# Mutating a nanobody against an eL8-family protein

The target is a ribosomal protein eL8/eL30/eS12/Gadd45 domain-containing protein from Bacillota.

Target sequence: MSLESLRTARKTVGAKQTLKAMKRNEVSAIYLAKDSDEAVVRPLADCAAQADIVVDSTYTMEELGEACRIKVKAAAVGLLK

Starting nanobody, numbered sequentially along the chain: QVQLQESGGGLVQPGGSLRLSCAASGFNFEDYILYWVRQAPEKGLEWVSTIFDEGGWTYYKDSVKGRFTVSRDNAKNTLYLQMNSLKPEDAAQYYCATGGDGGPLFEYRGQGTQVTVSS

The two are predicted to dock like this:
Amino acid sequence: MSLESLRTARKTVGAKQTLKAMKRNEVSAIYLAKDSDEAVVRPLADCAAQADIVVDSTYTMEELGEACRIKVKAAAVGLLK
Amino acid sequence: QVQLQESGGGLVQPGGSLRLSCAASGFNFEDYILYWVRQAPEKGLEWVSTIFDEGGWTYYKDSVKGRFTVSRDNAKNTLYLQMNSLKPEDAAQYYCATGGDGGPLFEYRGQGTQVTVSS
Repeated sequence: MSLESLRTARKTVGAKQTLKAMKRNEVSAIYLAKDSDEAVVRPLADCAAQADIVVDSTYTMEELGEACRIKVKAAAVGLLK
Repeated sequence: QVQLQESGGGLVQPGGSLRLSCAASGFNFEDYILYWVRQAPEKGLEWVSTIFDEGGWTYYKDSVKGRFTVSRDNAKNTLYLQMNSLKPEDAAQYYCATGGDGGPLFEYRGQGTQVTVSS
């Protein structure tokens, strides 16, 4: 999955909001930052495996934050259905 | 300023129990994901448990599942770790932490509390 798809997509930004949306079955795919701590991303990775949600782990927190056009880094981003 | 202070550590026999507390101030406690991590001598920091601002959303390292229970009391700005069936490998300095969703996980953590398990 590309960072360009994050520019225009309906999305959640951050591990908290992304996991909430995943539990509501509202997410089609997630990005997990490759430089985020296991403690932060492990809940989302586990949830994605159980729900067969596609996971991309190729980008850093800084890259995800910039792609979502926020002033902060992001540990996770969820693409909304 | 963010402050976190752990307490409740001590010396316990194998199979024993301890309850750790983490008092928090300087941020809106109820809006944050909180973590327990630990460090044994000459080892790196090891993740133990995560609790979301949704209090029922708890996650554990596999080796502590079923023995440890993380909880939070938002009215008291306090995070807890109930540790049961303690093993020698659980001996470590335990820290509570927050952050990680847009910055490094351990940017905000306390000074820790020591847990020692003696045979």

Structures and outcomes here are computed rather than measured, so each effect on binding reflects how a model judges the interface.

## 1. E54P

With E54P in CDR2, predicted affinity falls sharply. The original glutamate lies against target K20 and forms a salt bridge with it. The mutant cannot be placed reliably on the target. Proline removes the charge and constrains the backbone, and either could be responsible. The starting design remains the current lead.

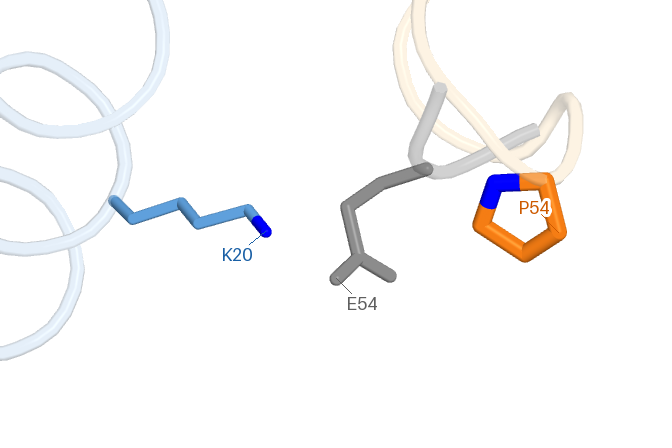
E54P overlaid on the earlier pose near target K20, with the old side chain gray, the new one orange and the target blue. Each close-up shows one of several predicted models, with close polar atoms joined by dashes; only those that persist from model to model count as bonds in the text.

## 2. F52E

F52E, also in CDR2, is predicted to destabilize the complex severely. F52 rests on target L19 and P43, nonpolar residues from two helical stretches. No convincing binding mode emerges with glutamate, probably because a charge is costly to bury on this hydrophobic patch.

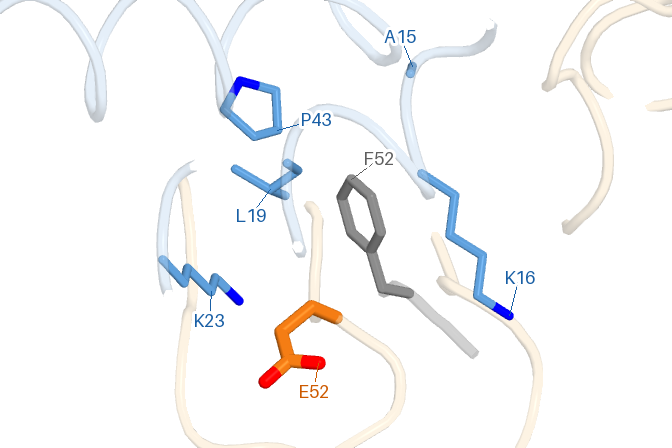
F52E with target A15, K16, L19, K23 and P43.

## 3. G100E

The CDR3 mutation G100E leaves predicted affinity about the same. Glycine only grazes the target, and glutamate finds no lasting partner. Elsewhere, gains and losses may cancel: binder K61 gains a salt bridge to target E38, for example, while binder D31 and D101 lose hydrogen bonds. The mutation is not kept.

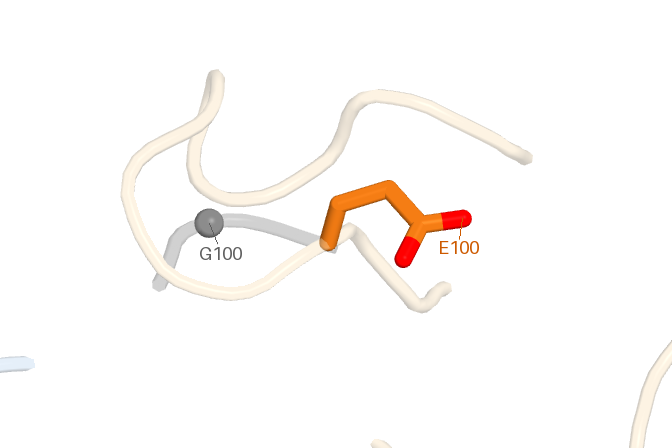
G100E, with the old binder laid onto the new pose and no target residue close enough to draw.

## 4. D31G and Y35N

Together, D31G and Y35N in CDR1 underperform badly in silico. In the current lead, the backbone of D31 hydrogen-bonds to target K16, and Y35 covers target A39. The mutant's placement is uncertain. Glycine may loosen the loop and asparagine may leave a packing gap, but their effects cannot be separated.

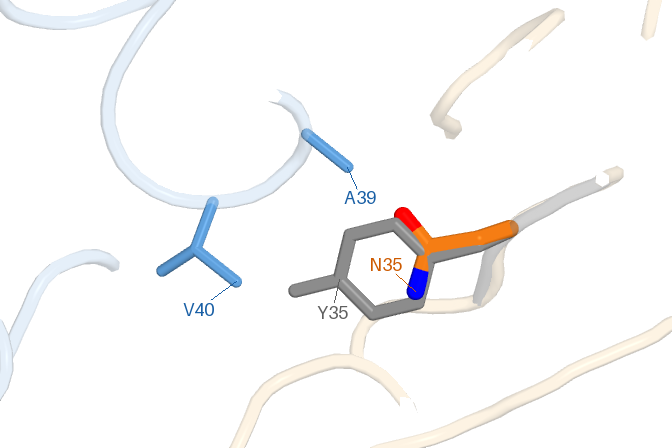
Y35N overlaid on the earlier pose, beside target A39 and V40.

## 5. F52L

F52L is expected to reduce affinity, though less drastically than F52E. Leucine is hydrophobic enough to suit target L19 and P43, yet the design has no dependable pose. This suggests that the broad, flat shape of the ring matters as well.

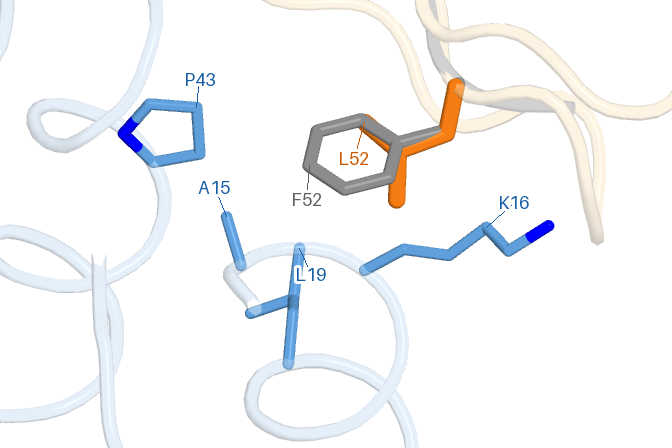
F52L overlaid on the earlier pose, with target A15, K16, L19 and P43.

## 6. F52R

Predicted affinity falls steeply with F52R. The ring that covered target L19 and P43 is gone, and the model finds no clear arrangement. Arginine would bring positive charge close to target K16 and K20, but since glutamate also fares poorly, losing the aromatic surface is the simpler explanation.

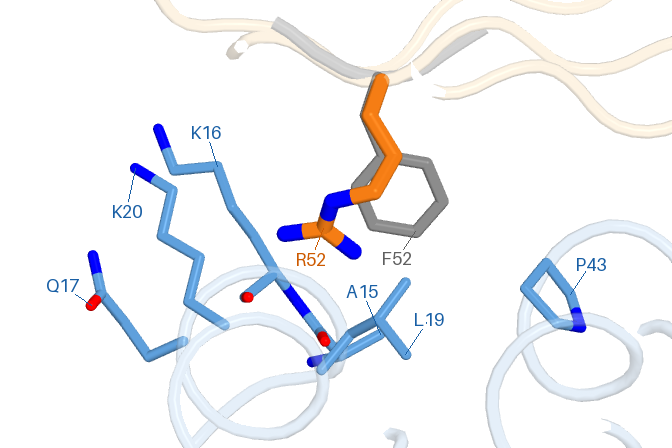
F52R overlaid on the earlier pose, near target K16, L19, K20 and P43.

## 7. F52Y

Predicted affinity rises with F52Y, and this design becomes the current lead. Tyrosine preserves the contacts with target L19 and P43 and also leans on K16. It probably succeeds by keeping the ring while adding a polar tip compatible with the lysine-rich edge of the patch.

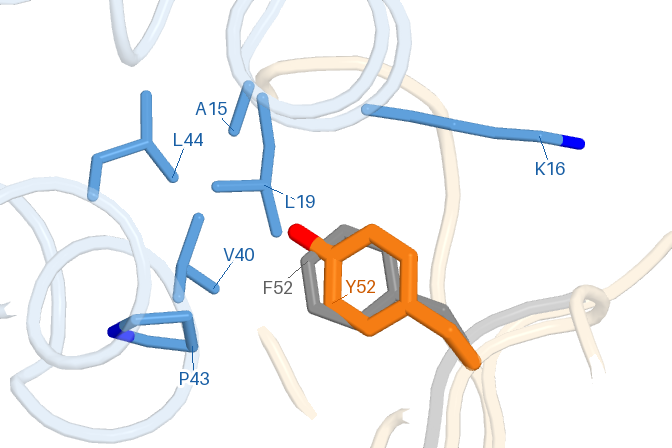
F52Y among target A15, K16, L19, V40, P43 and L44.

## 8. W57K and G102M

Combining W57K in CDR2 with G102M in CDR3 is predicted to destabilize the complex greatly. W57 spreads across target L19, K20 and K23, whereas G102 hardly reaches the target. The mutant gives no trustworthy pose. Putting a lysine beside two target lysines is a plausible cause, although methionine may contribute.

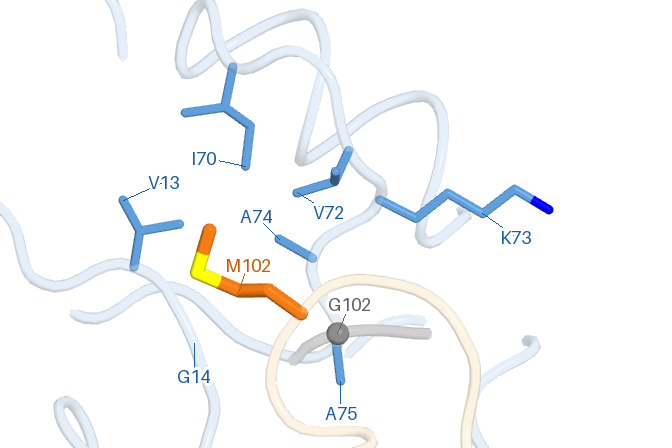
G102M near target V13, G14, I70 and V72.

## 9. G102W

G102W performs about as well as the current lead in silico and is not carried forward. Tryptophan reaches target V13, G14, V72 and A74. Binder Y35 also gains contact with target V40, and binder D101 forms a backbone hydrogen bond with target A75, while binder Y52 loses its contact with K16. A broader interface does not guarantee a better prediction.

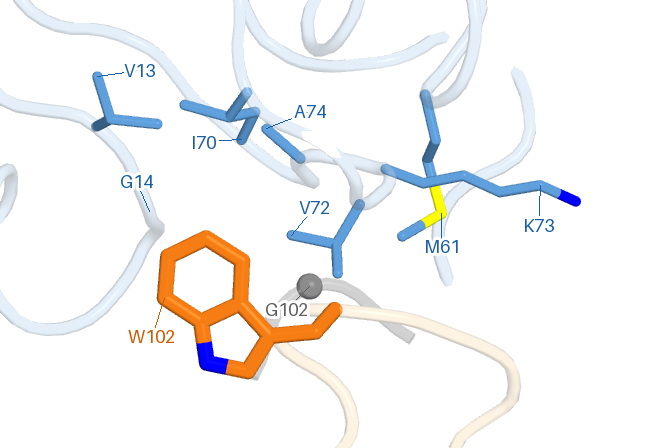
G102W near target V13, G14, I70, V72 and A74.

## 10. G102F and E107A

The CDR3 pair G102F and E107A is expected to enhance affinity, and both join F52Y in the current lead. Phenylalanine settles against target V13, G14, I70, V72 and A74, a nonpolar patch that includes strand and loop residues. Binder Y35 and D101 gain the same contacts as with tryptophan.

The smaller ring, which also reaches I70, may fit better. Position 107 has no persistent target contact before or after, but an indirect effect of removing its charge cannot be excluded.

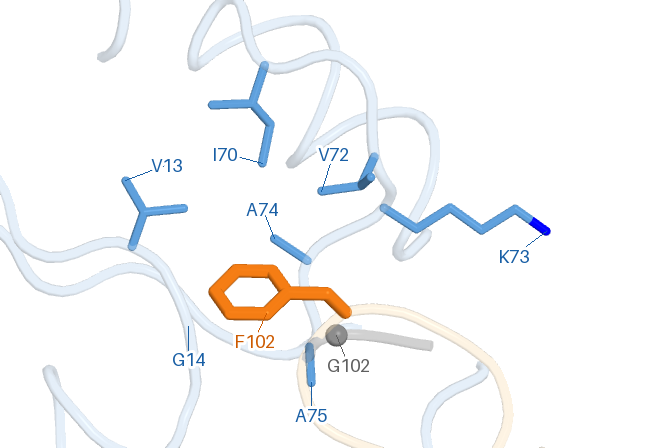
G102F with target V13, G14, I70, V72 and A74.

## 11. W57Q and Y59D

The design carrying W57Q and Y59D in CDR2 underperforms by a wide margin in silico. In the current lead, W57 covers target L19, K20 and K23, while Y59 hydrogen-bonds to K23 and touches P43. The mutant cannot be positioned with confidence. Replacing both rings with smaller polar groups probably strips away too much packing.

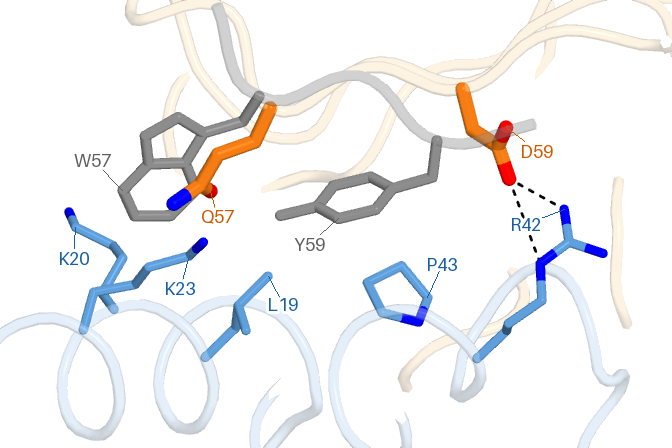
W57Q and Y59D with target L19, K20, K23, R42 and P43.

## 12. T50W and G100Y

Introducing T50W in CDR2 and G100Y in CDR3 makes predicted affinity fall sharply. T50 hydrogen-bonds to the backbone of target A39, and G100 only brushes the surface around V40. No reliable pose is available to inspect, but either bulky ring could crowd the interface, and tryptophan also removes the threonine hydroxyl.

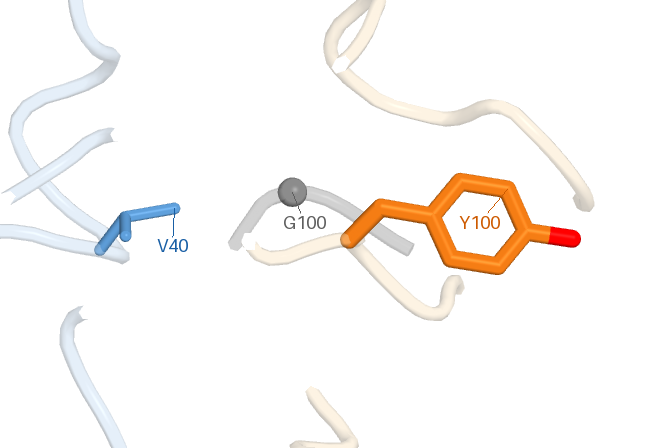
G100Y overlaid on the earlier pose, beside target V40.

## 13. W57Q

On its own, W57Q is expected to reduce affinity greatly. Glutamine still touches target K23 but gives up L19 and K20, and binder D53 loses its salt bridge to K20. Tryptophan therefore seems both to cover the leucine and the lysines' hydrocarbon stems and to support a neighboring charge pair. Its loss could suffice to explain design 11.

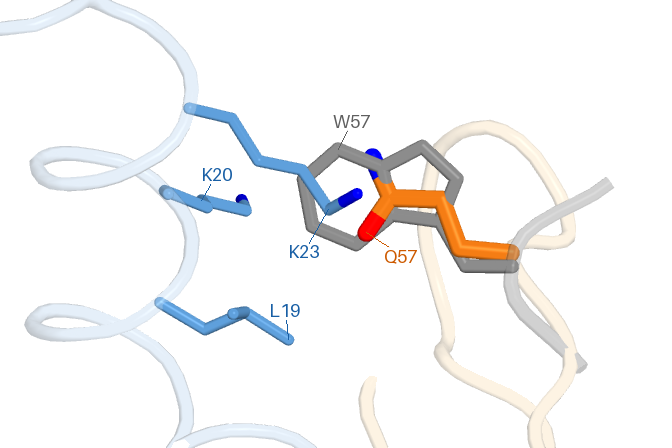
W57Q facing target L19, K20 and K23.

## 14. T50E

T50E is predicted to destabilize the complex strongly. It removes the hydroxyl that bonds to the backbone of target A39, and the binding mode becomes uncertain. Charged glutamate is longer and cannot donate a hydrogen bond, so it probably fits this spot poorly.

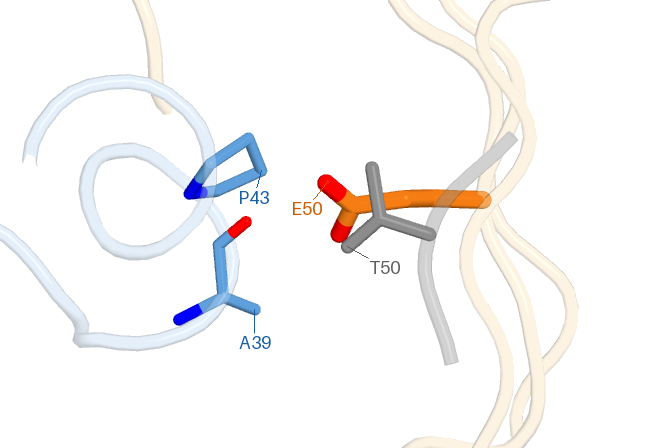
T50E beside target A39 and P43.

## 15. Y52D and F102Q

Predicted affinity falls far below that of the current lead with Y52D and F102Q. Tyrosine touches target L19 in the lead, whereas aspartate holds no stable contact. Glutamine retains only target V72 from the patch under F102. Binder W47, T50 and W57 lose contacts too, suggesting that removing both rings unsettles the wider interface.

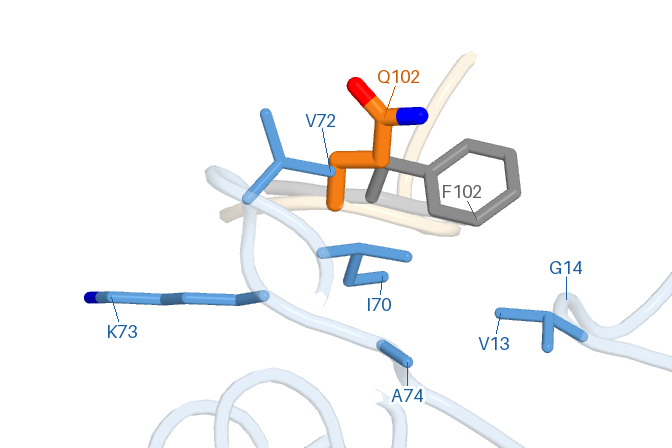
F102Q with target V13, G14, I70, V72, K73 and A74.

## 16. Y52F and G100E

Y52F combined with G100E underperforms heavily in silico. Phenylalanine meets target L19 and P43, and glutamate again has no steady partner. However, binder T50 loses its hydrogen bond to target A39, and binder Y35 and D101 lose packing against target V40 and G14, respectively. Undoing F52Y may explain part of the drop, and G100E, neutral earlier, may be less tolerable in the altered CDR3.

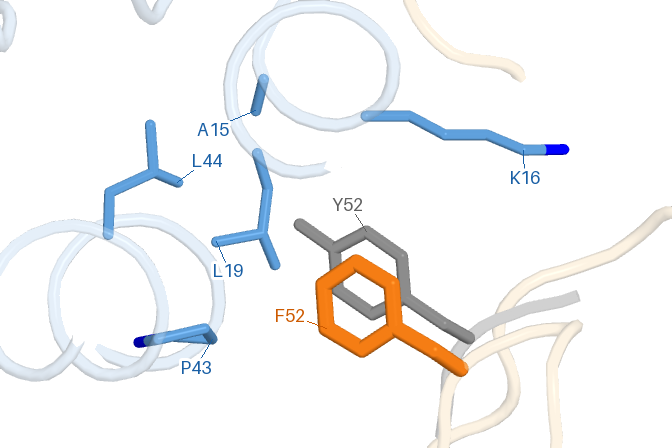
Y52F among target A15, K16, L19, P43 and L44.

## 17. G103R

G103R in CDR3 is expected to leave affinity essentially unchanged. Glycine skims target M61 and K73, and arginine skims only M61. The long side chain appears to be tolerated without adding anything useful, and the current lead keeps its glycine.

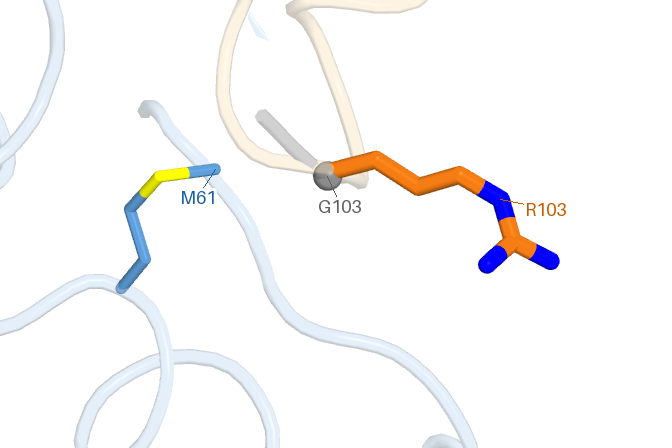
G103R near target M61.

## 18. L105P

L105P in CDR3 is predicted to stabilize the complex substantially and enters the current lead. Leucine lay against the charged target D37, whereas proline meets V40, a better nonpolar match.

Neighboring contacts change too. Binder D101 trades its contacts with target G14 and A15 for a salt bridge to K16, and binder F106 reaches target A39, while binder Y35 lets go of V40. Proline may hold the loop in a shape that suits this surface.

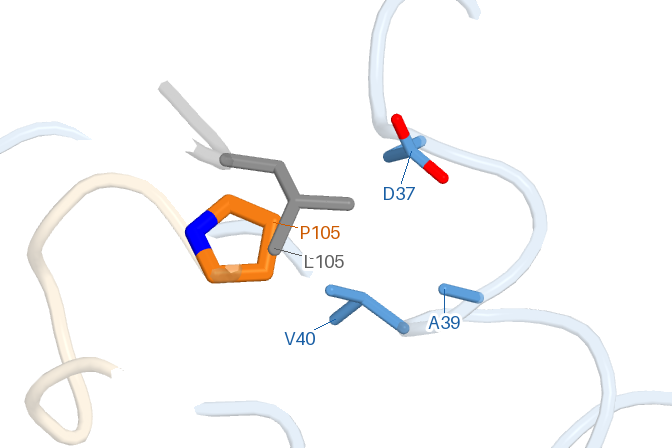
L105P with target D37, A39 and V40.

## 19. I33Y

With I33Y in CDR1, predicted affinity falls steeply, so the mutation is dropped. Isoleucine sits against target K16, and the tyrosine design has no well-defined pose. The larger ring may crowd a lysine already surrounded by binder residues.

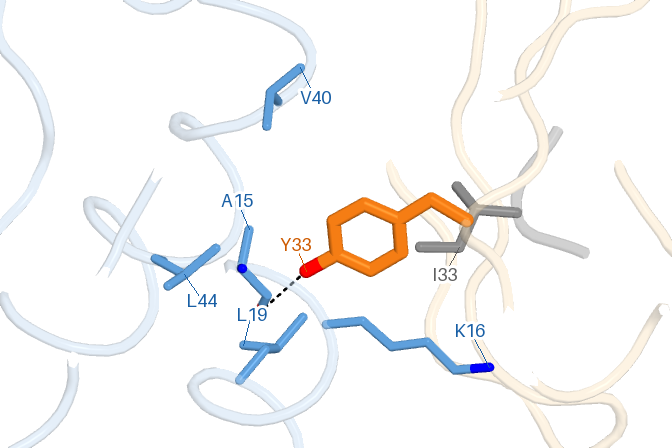
I33Y overlaid on the earlier pose, with target A15, K16, L19, V40 and L44.

## The final design

Design 18 is the best overall. It carries F52Y, G102F, L105P and E107A, far outperforms the starting nanobody in silico and has a confidently predicted interface.

Final sequence: QVQLQESGGGLVQPGGSLRLSCAASGFNFEDYILYWVRQAPEKGLEWVSTIYDEGGWTYYKDSVKGRFTVSRDNAKNTLYLQMNSLKPEDAAQYYCATGGDFGPPFAYRGQGTQVTVSS

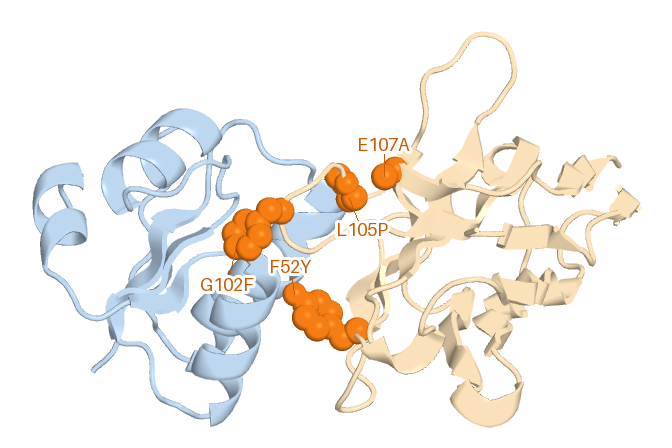
The final complex, with the target pale blue, the binder pale orange and the side chains that differ from the start as orange spheres.

## What this target wants from a binder

The predictions favor aromatic side chains over the target's helices: tyrosine at binder position 52 against K16, L19 and P43, and tryptophan at 57 across L19, K20 and K23. In CDR3, they favor proline at 105 against target V40. Phenylalanine at 102 covers target V13, G14 and V72, although its benefit is seen only together with E107A.

Complementary charges surround this modelled core. Binder D53, E54 and D101 engage the target's K16 and K20 pair, while framework K61 and D62 pair with target E38 and R42. The predictions also favor keeping threonine at 50, bonded to the backbone of target A39, and isoleucine at 33 beside K16.

They argue against nonaromatic residues at 52, smaller polar ones at 57, glutamate at 50, tyrosine at 33 and proline at 54. Enlarging the glycines at 100 or 103 brings no predicted gain in the designs tried.